Mutants of a nanobody against 5-carboxymethyl-2-hydroxymuconate Delta-isomerase

The target was 5-carboxymethyl-2-hydroxymuconate Delta-isomerase from Rhodobacterales.

Target sequence: MPHIVVEYAGLDLPEGLIEALTEAMAAHPEVPETAVKLRAYRADSFRLLSGETAFVNVTLRLMDTRPEVQHMELADAALAVLETHLPGSCALGVETASIPRSSFRKRGGLSEA

Starting nanobody, numbered sequentially: EVQLVESGGGLVQPGGSLRLSCAASGGTSSNIYWGWFRQAPGKEREFVAAIWTGSGRTAYADSVKGRFTISADNSKNTAYLQMNSLKPEDTAVYYCAKASYGSTADWGQGTLVTVSS

Backbone model:
């Protein structure tokens, strides 16, 4: 973990955004690069009352054993990527979600058979 | 107040090389990242490369991977973009951006790169 979940509508995600988000997470000294996984979902329907024409929201799913300062550092890094890659007409949000380590199960990558 | 100044643009033949520099003044060395972006006439600005200052990790647009290299010198508060094997499609105004905690990004004025025979 982290898993990066991108929810968006009103625009196409620009080239380089997904790579930059994954690299931003792996840039943190406490984040193993092999644990970083991203997926993006376009909303079929959306409405913004702000007058903005598009949105991108990023949820960082992080193990609950990570201290809150790491949540803040990772969220800041993700927002920096969004702000530089996306136009001012796009609403931006980043949030973190704590995942219970005690119930998490995974199978490792191919290099750890 | 942070000011970013790009330099190193110019006219170059296809297959040639250029090195762009982006010097920041008034900023701190604790910024999160440097980015290079470019905008060709009639097109939207597009991502080129980024470097995270703490780790040195990098990211590149597919169109420049293997040809461009971003680097930074934190002691000089400067980022660089080495551009090799330049193609006419690389013709654009190149902008640097710098971001720190708090989501504020600073942008340079741009430097023109023209790749033409």
């Amino acid at each position: 973990m982290p898993h990066i979940v991108v929810e968006y509508a009103g625009l196409d995600l620009p080239e380089g955004l997904i790579e930059a988000l994954t690299e931003a997470m792996a840039a943190h000294p406490e984040v193993p690069e092999t644990a970083v996984k991203l997926r993006a979902y376009r909303a079929d329907s959306f409405r913004l009352l702000s007058g903005e024409t598009a949105f991108v929201n990023v949820t960082l799913r992080l193990m609950d054993t990570r201290p809150e300062v790491q949540h803040m550092e990772l969220a800041d890094a993700a927002l920096a990527v969004l702000e530089t890659h996306l136009p001012g007409s796009c609403a931006l949000g980043v949030e973190t979600a704590s995942i219970p380590r005690s119930s998490f199960r995974k199978r490792g990558g191919l290099s750890e058979a | 107040e942070v000011q970013l100044v790009e330099s190193g643009g110019g006219l170059v033949q296809p297959g040639g090389s250029l090195r762009l520099s982006c010097a920041a003044s008034g900023g701190t060395s604790s910024n999160i990242y440097w980015g290079w972006f470019r905008q060709a006439p009639g097109k939207e600005r597009e991502f080129v490369a980024a470097i995270w200052t703490g780790s040195g990790r990098t990211a590149y647009a597919d169109s420049v991977k293997g040809r461009f290299t971003i680097s930074a010198d934190n002691s000089k508060n400067t980022a660089y973009l080495q551009m090799n094997s330049l193609k006419p499609e690389d013709t654009a105004v190149y902008y640097c951006a710098k971001a720190s905690y708090g989501s504020t990004a600073d942008w340079g004025q741009g430097t023109l790169v023209t790749v033409s025979s």

All structures and binding outcomes described here were computed, not measured.

1. The I32S/W52F mutant was predicted to bind far worse than the template (the best design so far, initially the starting nanobody). Binder Ile32 in CDR1 had packed against target Asp76 and Ala77, and Trp52 in CDR2 against target Ala20, Glu23, Ala24 and Ala27. Both mutations reduced nonpolar surface, but the mutant had no reliable pose to show which mattered.

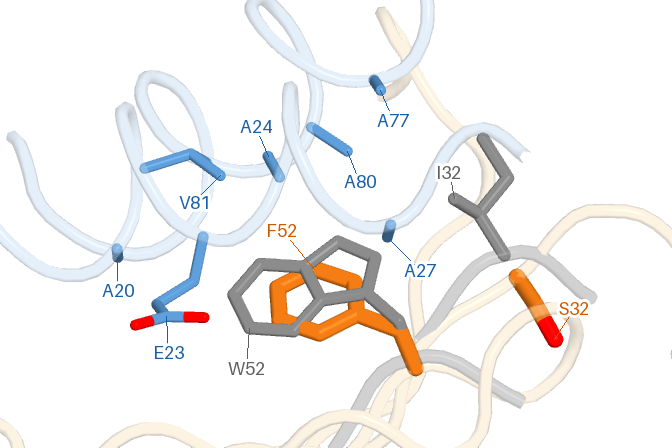
W52F and I32S overlaid on the template pose near target Ala20, Ala24 and Ala77, with old side chains gray, new ones orange and target residues blue. Here and below, any dashes link polar atoms that lie close in one sampled model; the description keeps to bonds found in a majority of the models.

2. After S55N/R57Y/G102I, predicted affinity was much lower. In CDR2, Ser55 had rested on target Ala27, and Arg57 had formed salt bridges with target Glu23 and Glu33. Gly102 in CDR3 had grazed target Asp76. Tyrosine cannot replace those charge pairs, a plausible cost, although the mutant could not be placed with confidence.

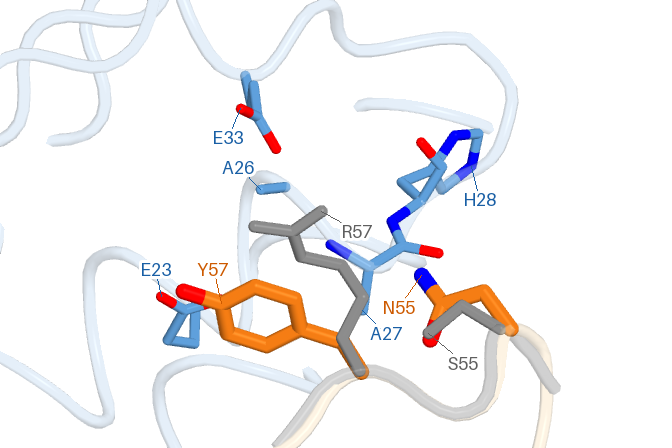
R57Y and S55N overlaid on the template pose near target Glu23, Ala27 and Glu33.

3. A99K/T104V was examined next, and the prediction was sharply reduced binding. These CDR3 positions had only brushed target Ala80 and Glu83, respectively. A long, charged lysine may have fitted poorly beside the alanine, but no dependable complex was obtained.

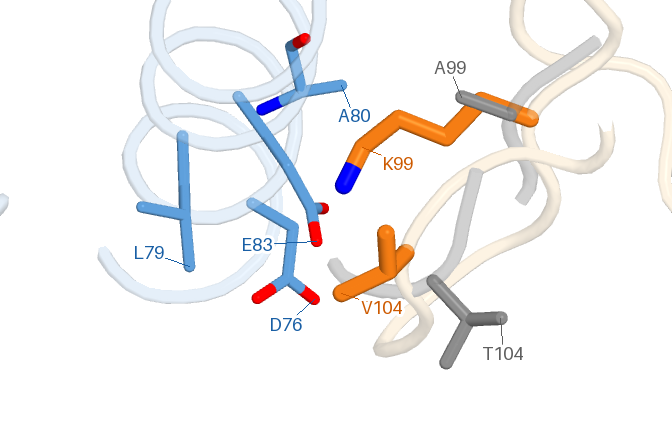
A99K and T104V overlaid on the template pose near target Ala80 and Glu83.

4. R57K/A59I/S103T against the template was roughly a tie in predicted binding, and the template was retained. Lys57 kept both salt bridges but lost arginine's packing on target Ala26, Ala27 and Glu33. Ile59 in CDR2 added target Ala20 to its contacts with Glu19 and Glu23, while CDR3 position 103 stayed marginal to target Glu83. Packing gained and lost may have cancelled.

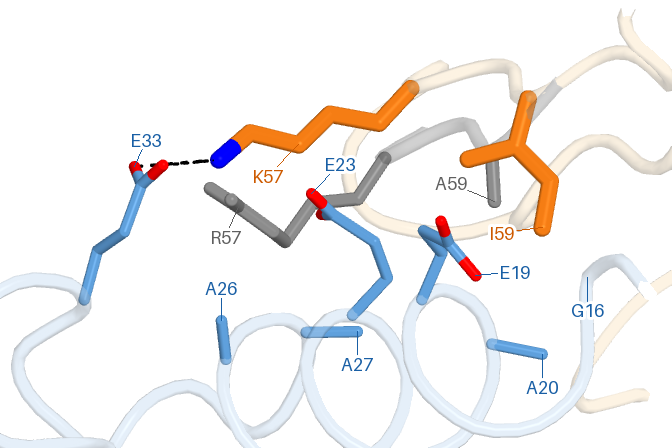
R57K and A59I beside target Glu19, Ala20, Glu23 and Glu33.

5. The modelled interface of I32A/T58E was far poorer than the template's, and its pose was unresolved. Alanine shortened the side chain that had packed on target Asp76 and Ala77. Glu58 put a negative charge in CDR2 where threonine had skimmed target Glu23. Lost packing or repulsion could have been responsible.

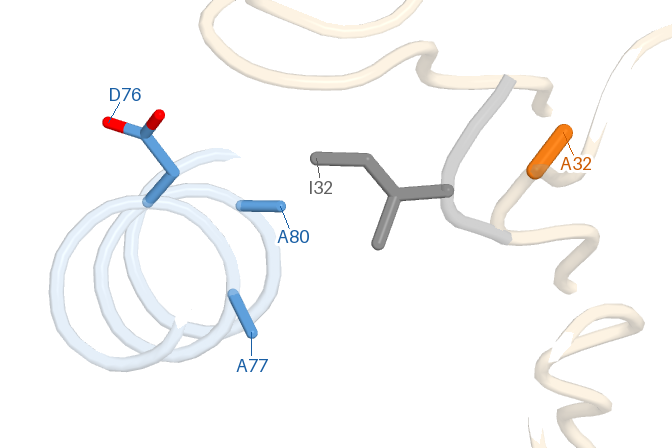
I32A overlaid on the template pose near target Asp76, Ala77 and Ala80.

6. According to the prediction, R57Y/A99V/S103R bound worse than the template. Tyr57 again removed the charge that had paired with target Glu23 and Glu33, while the other mutations enlarged residues on the fringe of target Ala80 and Glu83. Without a credible pose, their contributions remained unknown.

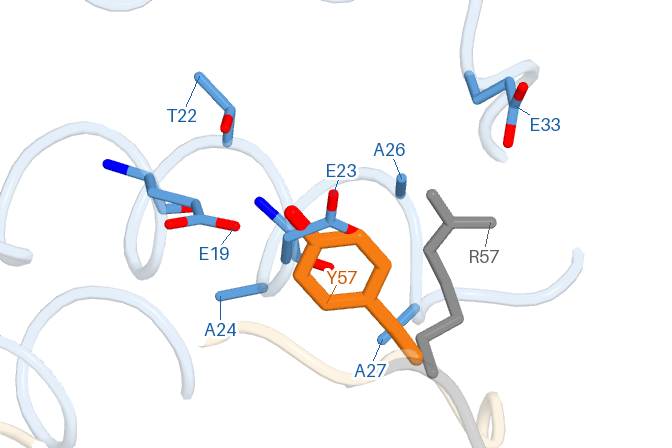
R57Y overlaid on the template pose near target Glu23, Ala26 and Glu33.

7. With R57K/G102N/S103K, computed affinity fell steeply and the binding mode was uncertain. Lys57 had preserved the salt bridges in mutant 4, so suspicion fell on the CDR3 mutations near target Asp76 and Glu83. Replacing Gly102 may have restricted the loop's backbone.

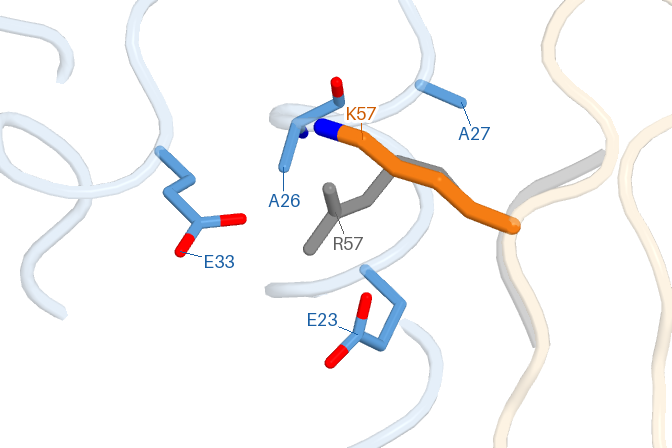
R57K overlaid on the template pose near target Glu23 and Glu33.

8. For T28D/I32S/Y33R, all in CDR1, the prediction was a large loss of binding. Thr28 had made no lasting contact, but Ile32 had packed on target Asp76 and Ala77, and Tyr33 had both packed on and hydrogen-bonded to target Thr84. Polar replacements probably suited this alanine-rich helix poorly, though no firm pose emerged.

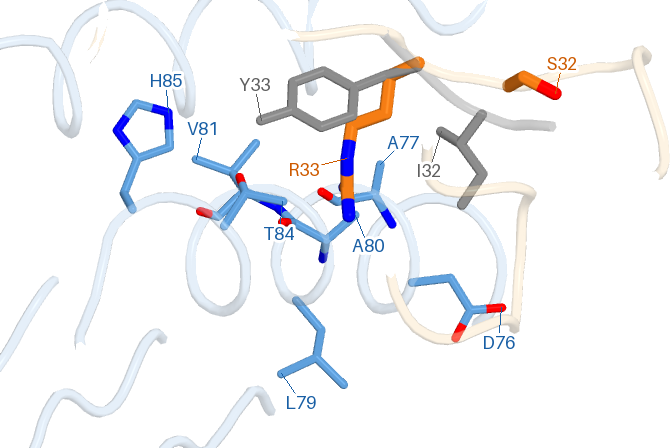
Y33R and I32S overlaid on the template pose near target Ala77, Ala80 and Thr84.

9. S55L/A59Y/A105Y against the template gave the template a wide advantage in predicted binding. Larger residues replaced small ones at target Ala27 (binder position 55), Glu19 and Glu23 (position 59), and Glu83 and Thr84 (CDR3 position 105). Crowding was possible, but the mutant's placement was too uncertain to confirm it.

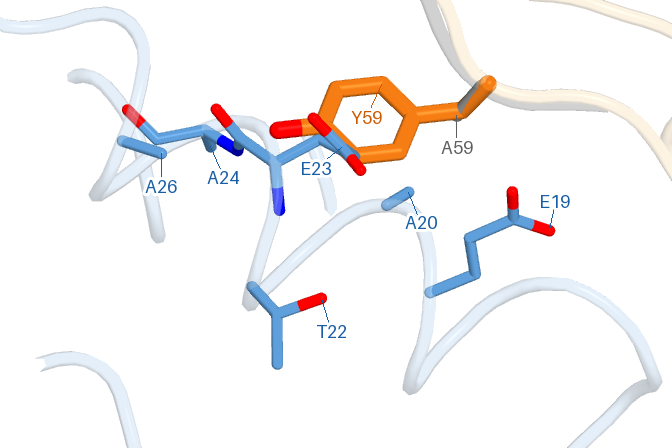
A59Y overlaid on the template pose near target Glu19, Ala20 and Glu23.

10. The interface of I32R/T104D was computed to be much less favorable than the template's, with no trustworthy pose. Arg32 replaced the hydrophobic contact with target Asp76 and Ala77, and Asp104 brought a like charge toward target Glu83. Any attraction between Arg32 and Asp76 apparently did not compensate.

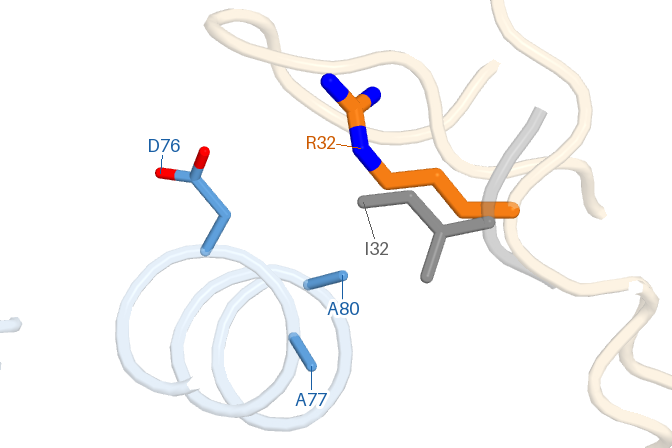
I32R overlaid on the template pose near target Asp76 and Ala77.

11. S55Y/S103A/A105F was predicted to bind far more weakly than the template and did not dock convincingly. Ser55 had packed on target Ala27, and the CDR3 residues had lain at the edge of target Glu83. As in mutant 9, positions 55 and 105 both received bulky residues, which may have exceeded the room at either site.

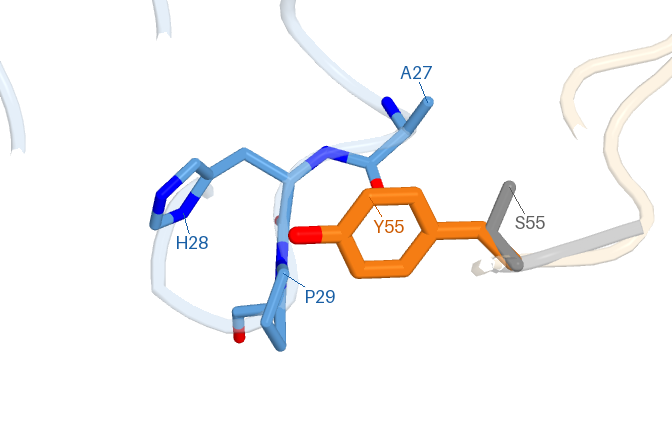
S55Y overlaid on the template pose near target Ala27, His28 and Pro29.

12. After S55K/A59I/S103E, predicted affinity was higher, and this mutant became the template. Lys55 kept the packing on target Ala27 and added hydrogen bonds to the backbone of target Ala26, His28 and Val31. A flexible amine suits the exposed carbonyls at a helix end, which may explain part of the gain. Ile59 again reached target Ala20, while Glu103 stayed peripheral. Elsewhere, the Gly102 backbone gained a hydrogen bond to target Asp76. Binder Glu46 lost a like-charge approach to target Glu15, Lys65 its salt bridge with Glu19, and Arg57 its packing on Glu33.

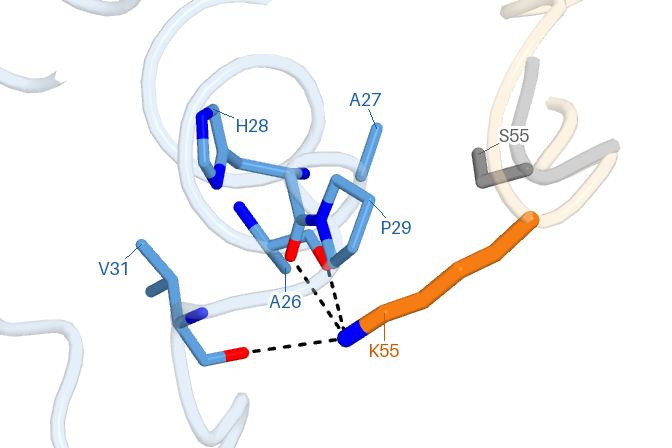
S55K beside target Ala26, Ala27, His28 and Val31.

13. K55S/A97S was then assessed, and binding was predicted to drop greatly, with no well-defined pose. Serine was probably too short for the backbone hydrogen bonds Lys55 had made. Ala97 in CDR3 had scarcely touched target Thr84, but its mutation could also have contributed.

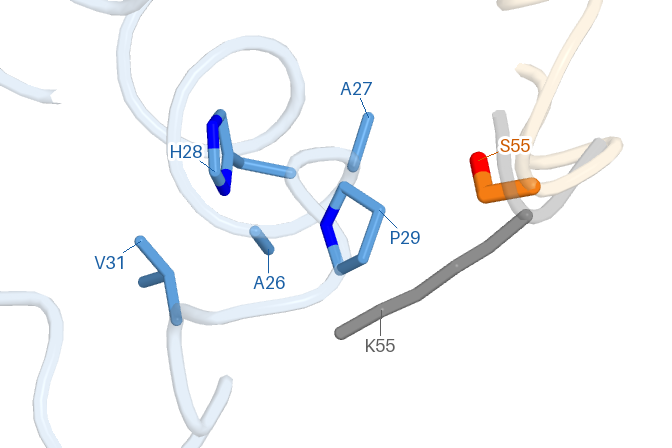
K55S overlaid on the template pose near target Ala26, His28 and Val31.

14. W52F/T104H against the template gave the mutant the advantage in predicted binding, and it became the new template. His104 packed on and hydrogen-bonded to target Glu83, which the shorter threonine had hardly reached. Phe52 lost target Ala27 but still covered Ala20, Glu23 and Ala24, suggesting that W52F alone did not explain mutant 1. Binder Tyr33 shifted from target Ala80 to Val81, Arg57 gained packing on Glu23, and Ile32 lost Asp76. Neither mutation was tested alone.

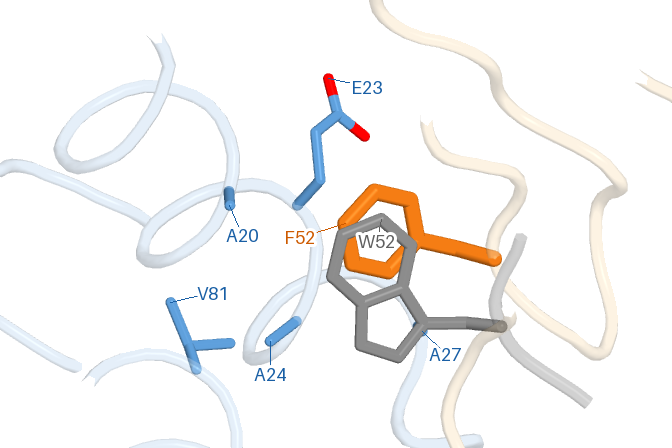
W52F beside target Ala20, Glu23, Ala24 and Ala27.

15. The predicted interface of I32Y/I59N was poorer than the template's. Tyr32 kept target Ala77, and added packing on Ala80 and a hydrogen bond to the Asp76 backbone. Asn59 kept target Glu19 and bonded to the Gly16 backbone, but lost Ala20. Binder Phe52 and Lys55 gained packing, while Tyr33 lost target Val81. The lost hydrophobic contacts may have outweighed the additions.

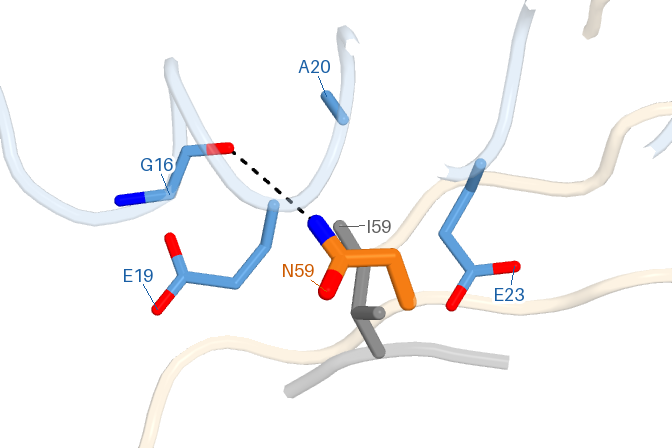
I59N beside target Gly16, Glu19 and Ala20.

16. In the prediction, I59N/E103K bound less well than the template. Asn59 again kept target Glu19 and lost Ala20, consistent with a preference for a nonpolar side chain there. Neither Glu103 nor Lys103 made steady contact, so the contacts did not explain any effect of the charge reversal.

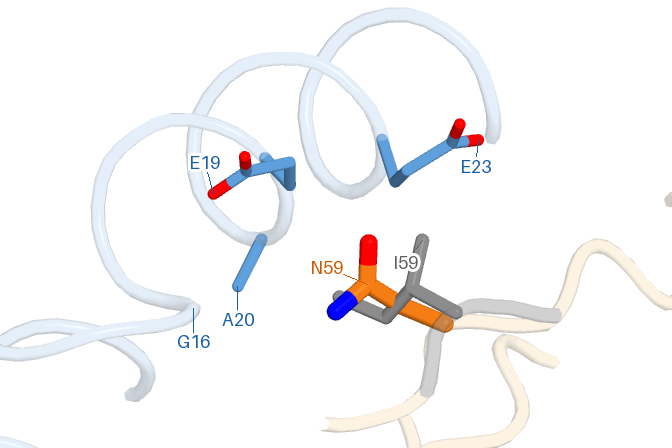
I59N with target Glu19, Ala20 and Glu23.

17. After I32Y/I59N/E103K, computed affinity was far below the template's. Tyr32 packed only on target Ala77, as isoleucine had, and position 103 remained out of steady contact. Asn59 lacked target Ala20, and binder Tyr33 lost target Val81. The larger drop than in mutants 15 and 16 suggested that the costs accumulated.

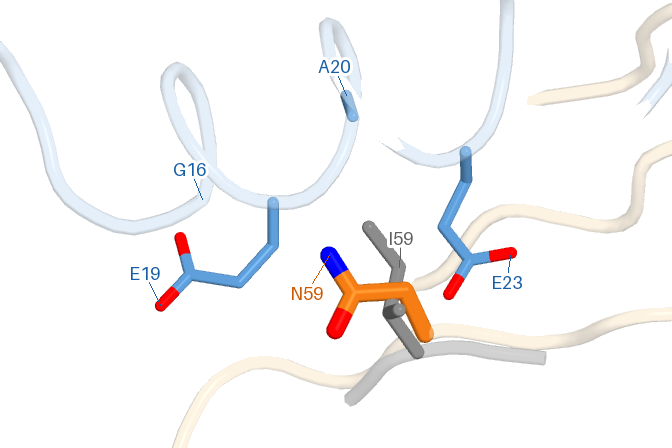
I59N near target Gly16, Glu19, Ala20 and Glu23.

Mutant 14 was the best design overall, carrying W52F/S55K/A59I/S103E/T104H. It was predicted to bind far better than the starting nanobody, with a confidently modelled interface.

Final sequence: EVQLVESGGGLVQPGGSLRLSCAASGGTSSNIYWGWFRQAPGKEREFVAAIFTGKGRTIYADSVKGRFTISADNSKNTAYLQMNSLKPEDTAVYYCAKASYGEHADWGQGTLVTVSS

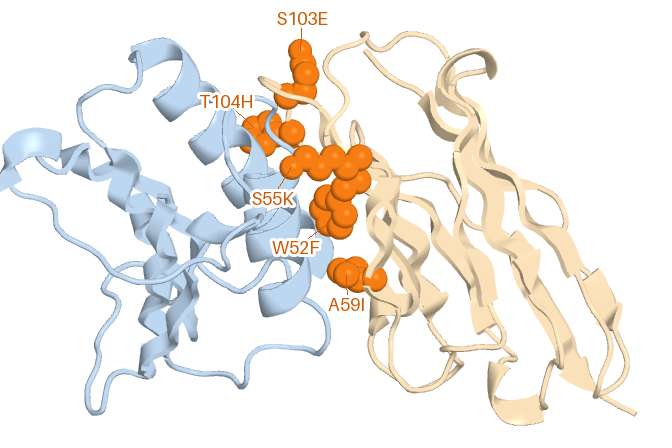
The final complex, with the target pale blue, the binder pale orange and side chains that differ from the start as orange spheres.

The predictions favored nonpolar packing on two alanine-rich target helices, with polar partners for the surrounding acids. On the first helix, they favored an aromatic residue at binder position 52 over target Ala20 and Ala24, and isoleucine at 59 against Glu19 and Ala20. Positive side chains suited 57, pairing with target Glu23 and Glu33, and 55, where lysine formed a salt bridge with Glu33 in the final model.

On the second helix, the favored design placed Ile32 on target Ala77, Tyr33 on Val81 and Thr84, Tyr101 on Glu73, and His104 on Glu83. The backbones of binder Gly102 and Ala105 hydrogen-bonded to target Asp76 and Glu83, respectively. Framework Phe37, Phe47 and Trp107, never varied, covered target Gly16, Thr84 and His85.

The predictions disfavored mutants that replaced Ile32, Tyr33 or Gly102, removed the charge at 57, put asparagine or tyrosine at 59, placed bulky hydrophobic residues at 55 and 105, or put a positive charge at 103. Because every mutant combined mutations, these single-position preferences remained inferences.